# Refining a helical minibinder against a TetR/AcrR regulator domain

The target is the C-terminal domain-containing protein of a TetR/AcrR family transcriptional regulator from Streptomyces niveus.

Target sequence: MSQLTTALTQPQLLQLRRLITANADTFPDLGAAWYAQGFERVLATLAATFQHLTDHGLLRIDDPLLAANHFSGMLLWIPVNKAMFHGGPQHTQAELDHCADEGVRVFLAAYR

Starting binder: SDFDDDLEEAIDRFQMKLFKGIDDFFKDDDDDDDDDDDRDDFLEEILKTLFEFLVKLEYLGIIIILL

Co-folded model of the target and the binder:
Amino acid sequence: MSQLTTALTQPQLLQLRRLITANADTFPDLGAAWYAQGFERVLATLAATFQHLTDHGLLRIDDPLLAANHFSGMLLWIPVNKAMFHGGPQHTQAELDHCADEGVRVFLAAYR
Amino acid sequence: SDFDDDLEEAIDRFQMKLFKGIDDFFKDDDDDDDDDDDRDDFLEEILKTLFEFLVKLEYLGIIIILL
């Protein structure tokens, strides 16, 4: 948990994400490729796992792809969005772990 | 194979191991009423494992765009 969350907010990755976003109008194929090669593949894996958990009765999910977006959004938005505007990570590891733990709790309250 | 094929294989391996763990949980759990707390703990573990893999894949996905 902790080192992977820190890796996502590394300054080099944040600078690359900013560069791609700022130039999406000029280089739309680069932005589209970044989204398709990274985020869409991750969402598909989450959706397949959520469907599998639903098949076993552990979750109740009607739209696994939408649930995957909710999951990633709840756990990643706060640390990543803040880091995007402050030039780097803005949270301690304990704060990131707490944010992730509470995001999981909220997700389960909705989809259990 | 190229980078896209290697990434897809890593995702498939992770997913297969994760599904096996989920299936195995139900094989061992059928005989007991250990019940909602054990299921909640298992769900939290699975979701945190998915989050860690999500972060790892996002890092690798950024590298693909630079090609």

The 67-residue binder rests two helices on the target. Helix 1 follows the target's surface from Arg41 to His56. Helix 2 lays hydrophobic side chains against target residues including Leu46, Phe50, Phe71 and Val104, with salt bridges to Arg17, Asp101 and Arg112.

All structures and binding outcomes here are computational predictions, and none has been measured. Each mutant is built on the incumbent, the best design so far, and compared with it.

## 1. D23P + F26Y

Binder Asp23 hydrogen-bonds to target His52 and His56, while binder Phe26 packs against target His56 and Leu58. The mutant ranks far worse, with no reliable pose, and is dropped. Proline gives up those hydrogen bonds and probably distorts helix 1, though the tyrosine may also contribute.

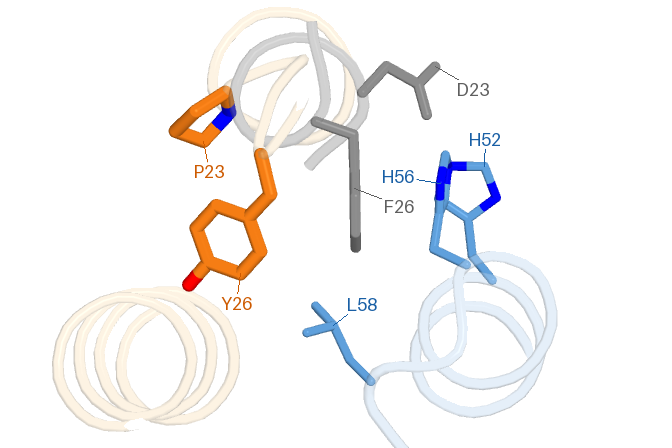
D23P and F26Y laid onto the earlier pose near target His52, His56 and Leu58, with old side chains gray, new ones orange and target residues blue. Here and below, any dashes link polar atoms that lie close in one sampled model; only those that persist from model to model count as bonds in the text.

## 2. L7P + F26Y + L43F

Binder Leu7 touches target Arg41, and binder Leu43 nestles among target Leu53, Leu58, Leu59 and Leu108. F26Y again alters the contact with target His56 and Leu58. This combination ranks far worse, cannot be placed confidently and is discarded. A helix-breaking proline, a crowded leucine cluster or the tyrosine could each be responsible.

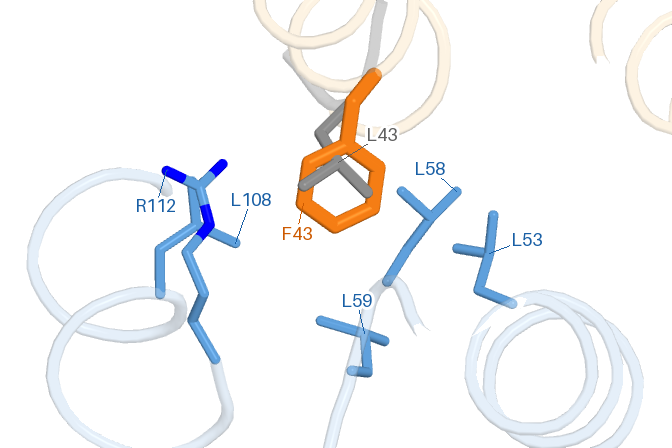
L43F among target Leu53, Leu58, Leu59, Leu108 and Arg112.

## 3. E8D + L54F + K56M

Binder Glu8 and Lys56 graze target Arg41 and Leu4, respectively, while binder Leu54 packs against target Val42, Ser72 and Leu76. The ranking is about the same, so the incumbent stays. In the binder, Asp8 gains a salt bridge to target Arg41, Phe54 keeps the leucine's partners, and Met56 makes no lasting contact. Position 54 apparently has room for a ring.

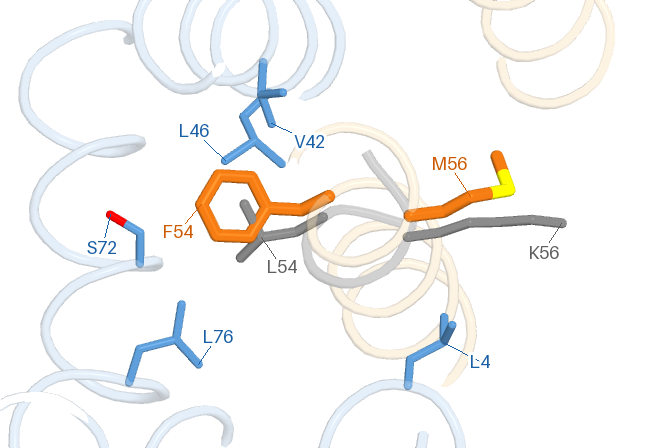
L54F and K56M with target Leu4, Val42, Leu46, Ser72 and Leu76.

## 4. L50G + I64V

Binder Leu50 sits against target Leu46, Thr49 and Phe50, whereas binder Ile64 only brushes target Arg41. The pair ranks worse and is set aside. Binder Gly50 hardly reaches target Leu46 and Phe71, and binder Val64 just skims target Gln37. Glycine probably leaves a hydrophobic gap and loosens the helix.

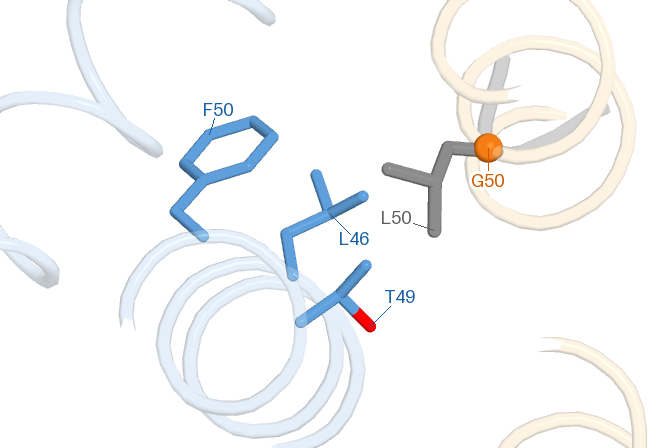
L50G beside target Leu46, Thr49 and Phe50.

## 5. D23K + E52K

Binder Asp23 bonds to target His52 and His56. Binder Glu52 hydrogen-bonds to the backbone of target Met1 and touches Leu4. Reversing both charges ranks worse, and the incumbent holds. Neither lysine finds a steady partner and the pose shifts, plausibly because lysine cannot accept hydrogen bonds as a carboxylate does.

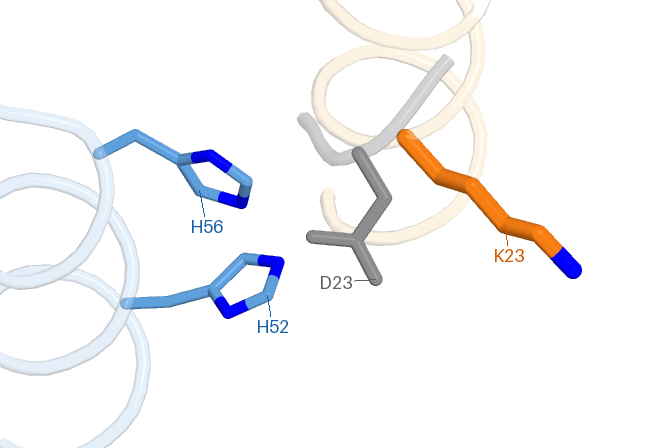
D23K next to target His52 and His56.

## 6. I22S + L47V

Binder Ile22 packs on target His52, Leu53 and His56. Binder Leu47 is surrounded by target Phe50, Phe71, Val104, Phe107 and Leu108. This mutant ranks far worse and is rejected, with no trustworthy pose. Shrinking both side chains likely removes too much hydrophobic packing.

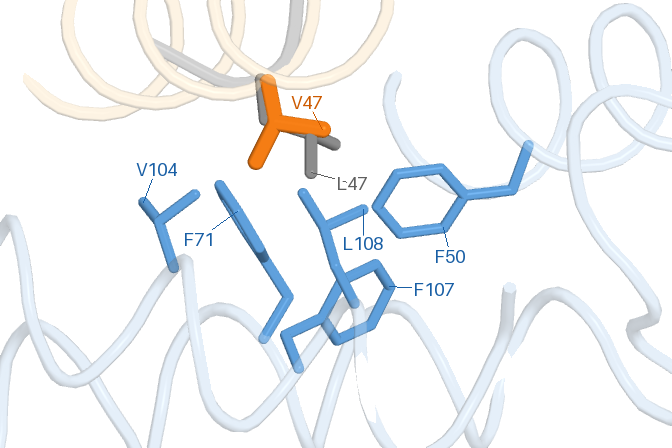
L47V amid target Phe50, Phe71, Val104, Phe107 and Leu108.

## 7. L18Q + E44V

Binder Leu18 leans on target Thr49, and binder Glu44 lies just within reach of target Val104 and Leu108. The mutant ranks better and becomes the incumbent. Binder Gln18 has no steady contact and Val44 remains marginal, so the contacts do not explain the gain. Removing a charge beside a hydrophobic patch may help.

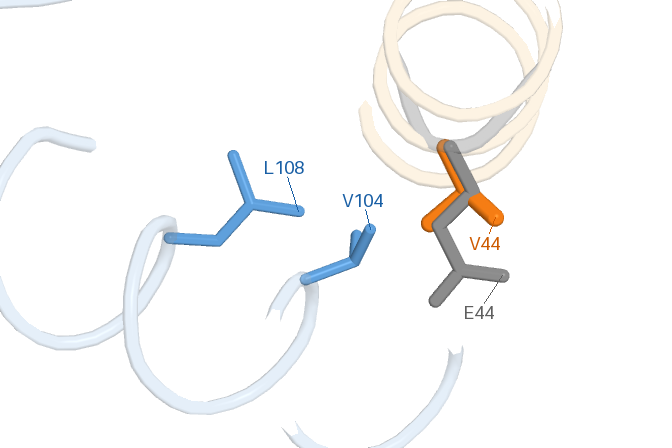
E44V near target Val104 and Leu108.

## 8. I11A + L57M

In the incumbent, binder Ile11 packs on target Arg41, and binder Leu57 has no persistent partner. The pair ranks better, and both substitutions are kept. Binder Ala11 only grazes target Arg41 and Thr45, while binder Met57 reaches target Val42. Binder Phe53 also settles onto target Val42 and Leu46, suggesting a closer fit for helix 2.

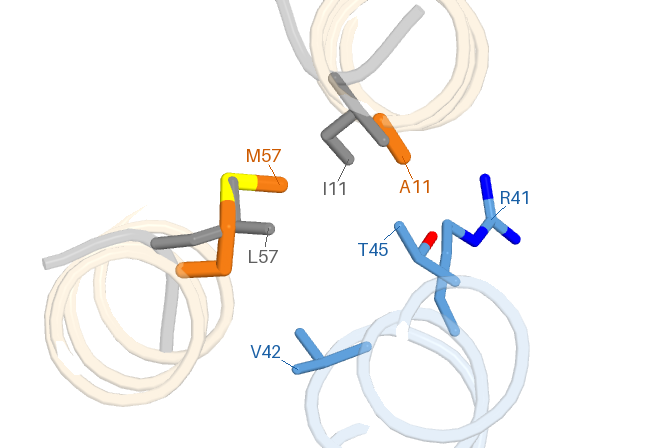
L57M and I11A around target Arg41, Val42 and Thr45.

## 9. E8A + F51I

Binder Glu8 skims target Arg41, and binder Phe51 packs against target Phe71, Leu75, Leu76 and Ala100. The mutant ranks level with the incumbent, which is retained. Binder Ala8 stays peripheral, while binder Ile51 keeps target Phe71 and Leu75 and adds Leu4. This site seems to need hydrophobicity more than an aromatic ring.

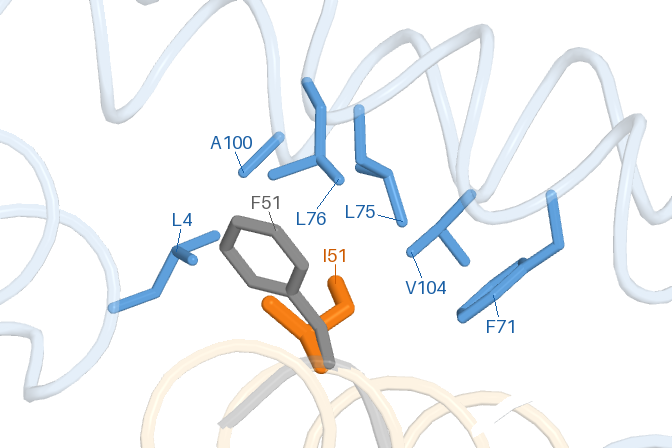
F51I with target Leu4, Phe71, Leu75, Leu76, Ala100 and Val104.

## 10. F42W + L50W

Binder Phe42 rests on target Leu58, and binder Leu50 now contacts target Leu46, Thr49, Phe50 and Phe71. With both tryptophans, the design ranks far worse and is abandoned. No dependable pose emerges. The more enclosed position 50 is probably overfilled, although neither substitution is tested alone.

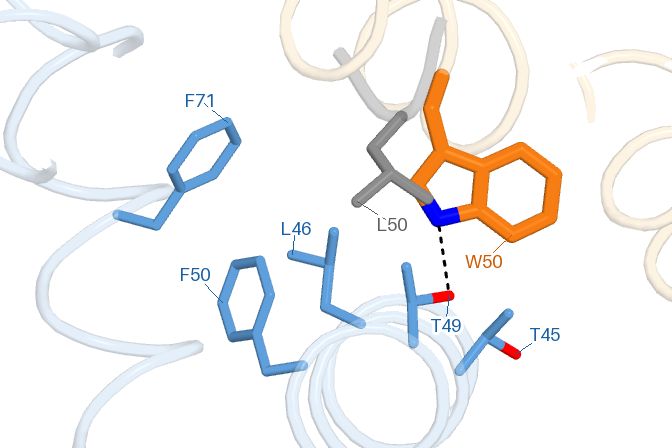
L50W against target Thr45, Leu46, Thr49, Phe50 and Phe71.

## 11. E8D + E58Q + I62A

Binder Glu8 lightly touches target Arg41. Binder Glu58 pairs with target Arg17 and packs on Phe39, while binder Ile62 meets target Leu13 and Trp34. The trio ranks better and takes over as incumbent.

Binder Asp8 forms a salt bridge with target Arg41, binder Gln58 packs on target Gly38, and binder Ala62 lies against target Leu16 and Trp34. E8D also appeared in the unchanged mutant 3, so the gain may owe more to neutral, compact side chains fitting this end of helix 2.

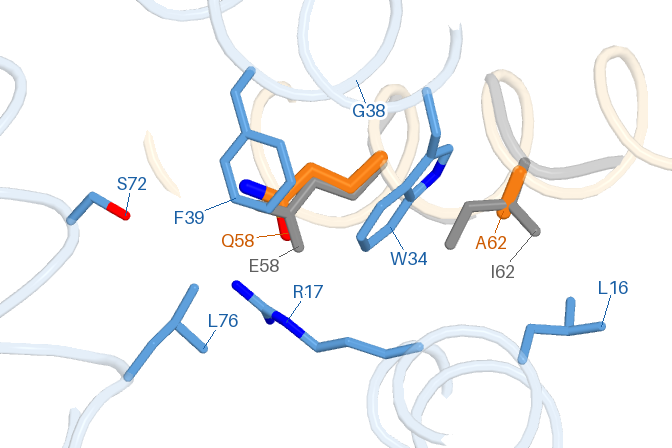
E58Q and I62A near target Leu16, Arg17, Trp34, Gly38 and Phe39.

## 12. F19Q + T49W

Binder Phe19 covers target Ala48, Thr49 and His52, while binder Thr49 makes no regular contact. The result ranks far worse and is not kept. Binder Gln19 retains only target His52, and binder Trp49 finds no partner. Losing the ring's broad nonpolar surface is the likelier cause.

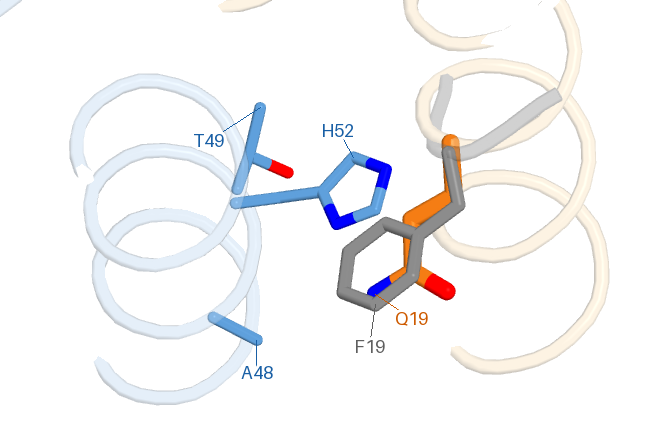
F19Q over target Ala48, Thr49 and His52.

## 13. G61A + I65A

Binder Gly61 sits loosely by target Trp34 and Gln37, and binder Ile65 packs on target Leu30, Ala33, Trp34 and Gln37. The double alanine ranks better, making it the new incumbent. Binder Ala61 packs on target Gln37, binder Ala65 touches only lightly, and binder Asp12 gains a salt bridge to target Arg41. Alanine favors helices, so it may steady this segment while easing crowding.

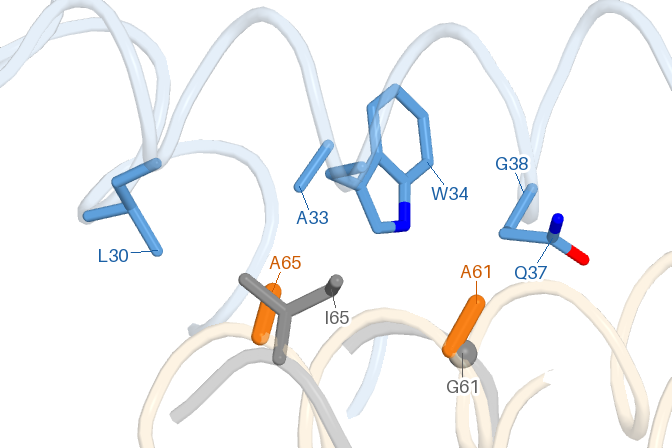
I65A and G61A beside target Leu30, Ala33, Trp34, Gln37 and Gly38.

## 14. D30Y + L54I

Binder Asp30 is a loop residue without a steady partner, and binder Leu54 packs on target Val42 and Ser72. The ranking hardly moves, and the incumbent remains. Binder Tyr30 stays unengaged, while binder Ile54 adds target Leu46 and Phe71. As with phenylalanine earlier, position 54 appears to accept another hydrophobic shape.

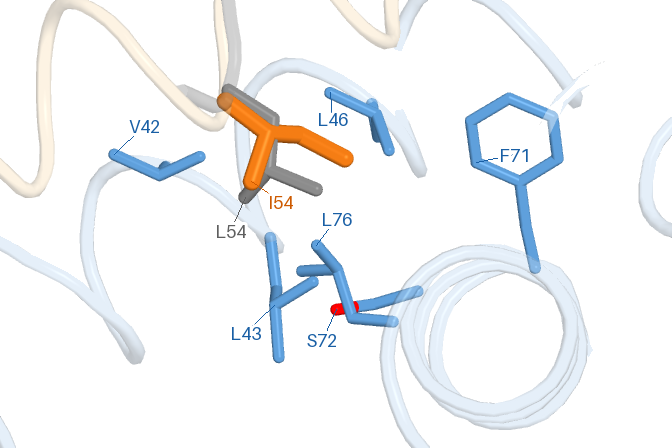
L54I among target Val42, Leu43, Leu46, Phe71, Ser72 and Leu76.

## 15. L7I + D41A

Binder Leu7 now just brushes target Gln37, and binder Asp41 has no stable contact. This mutant ranks about the same and is not adopted. Binder Ile7 grazes target Gln37 and Arg41, and binder Ala41 stays clear, so both sites are probably too peripheral for such changes to matter.

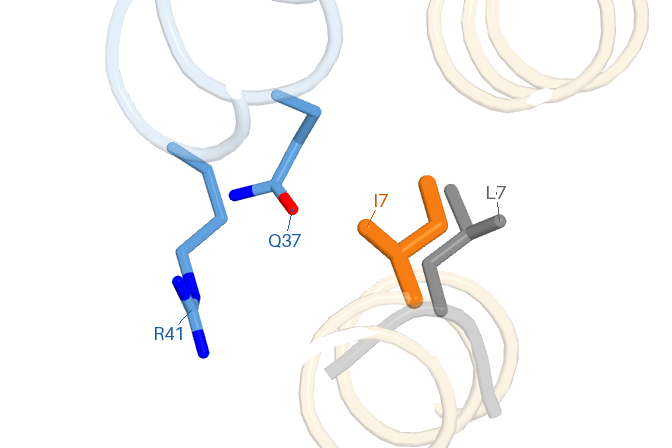
L7I near target Gln37 and Arg41.

## 16. Q15K + D29Y + F51R

Binder Gln15 skims target Thr45 and Ala48, and binder Asp29 has no steady partner. Binder Phe51 packs on target Gln10, Phe71, Leu75, Leu76 and Ala100. The mutant ranks worse, leaving the incumbent in place.

Binder Lys15 and Tyr29 add no direct contacts. Binder Arg51 forms a salt bridge with target Asp101 but loses Gln10, Phe71 and Leu76. The ion pair probably cannot repay the cost of putting charge in a hydrophobic site.

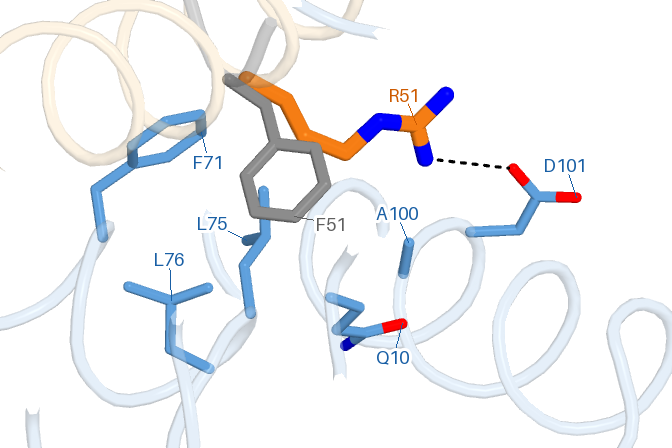
F51R with target Gln10, Phe71, Leu75, Leu76, Ala100 and Asp101.

## 17. L50I + F51R

Binder Leu50 contacts target Leu46, Thr49, Phe50 and Phe71, next to binder Phe51 in its site around target Leu75. This pair ranks worse and is dropped. Binder Ile50 keeps the leucine's partners. Binder Arg51 pairs with target Asp101, while binder Lys48 loses its own bridge to that residue. The arginine, shared with the previous mutant, is the likelier liability.

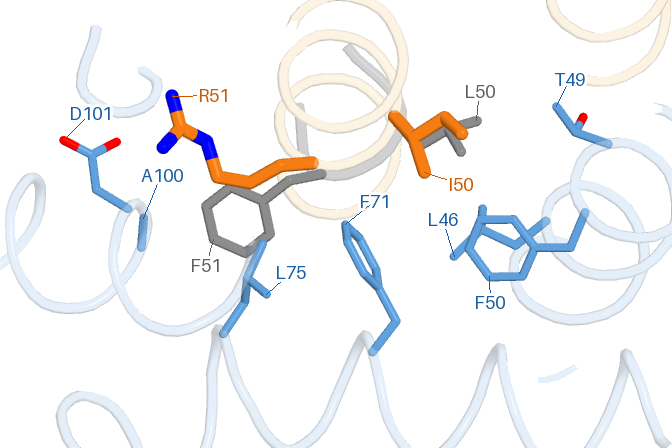
F51R and L50I with target Leu46, Phe50, Phe71, Leu75 and Asp101.

## 18. F26S + D29Y

Binder Phe26 packs on target His56 and Leu58, while binder Asp29 makes no lasting contact. The two designs rank about equally, and the incumbent stands. Binder Ser26 hydrogen-bonds to target His56, and binder Tyr29 and Phe25 now cover target Leu58, apparently compensating for the lost ring.

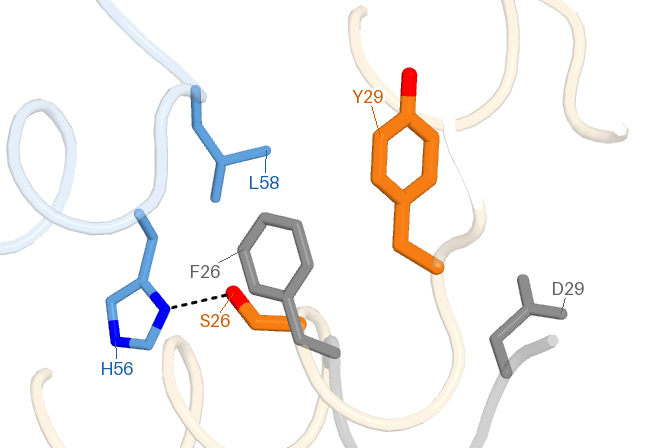
F26S and D29Y beside target His56 and Leu58.

## The resulting design

The best design is mutant 13, which carries E8D + I11A + L18Q + E44V + L57M + E58Q + G61A + I62A + I65A. It ranks far better than the start, with a confidently predicted interface.

Final sequence: SDFDDDLDEAADRFQMKQFKGIDDFFKDDDDDDDDDDDRDDFLVEILKTLFEFLVKMQYLAAIIALL

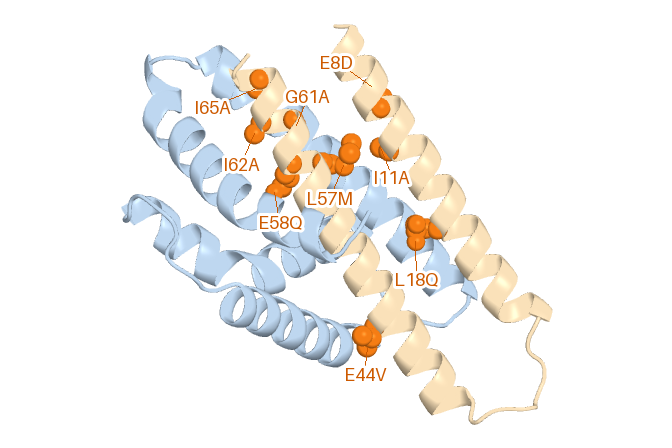
The final complex, with the target pale blue, the binder pale orange and side chains that differ from the start as orange spheres.

## What this target wants

The predictions favor a hydrophobic core on helix 2, with binder Leu43, Leu47, Leu50 and Phe51 facing the target surface formed by Leu46, Phe50, Phe71, Leu75 and Leu108. Binder position 50 appears to need a leucine-sized side chain. Positions 51 and 54 tolerate other hydrophobic shapes.

On helix 1, they favor keeping binder Phe19 and Ile22 against the target's His52 region, with binder Asp23 bonding to target His52 and His56. Target Leu58 stays covered by aromatic rings. At the rim, binder Asp8 and Asp12 pair with target Arg41, binder Asp40 with target Arg112, and binder Lys48 with target Asp101.

Toward the end of helix 2, the favored binder has Met57, a neutral Gln58 that hydrogen-bonds to target Arg17, and alanines at 61, 62 and 65.

The predictions argue against helical prolines, glycine or tryptophan at binder position 50, arginine at 51, lysines replacing the acids at 23 and 52, and smaller or polar replacements at 19, 22 and 47. Because substitutions were tested in groups, these single-position lessons remain inferences.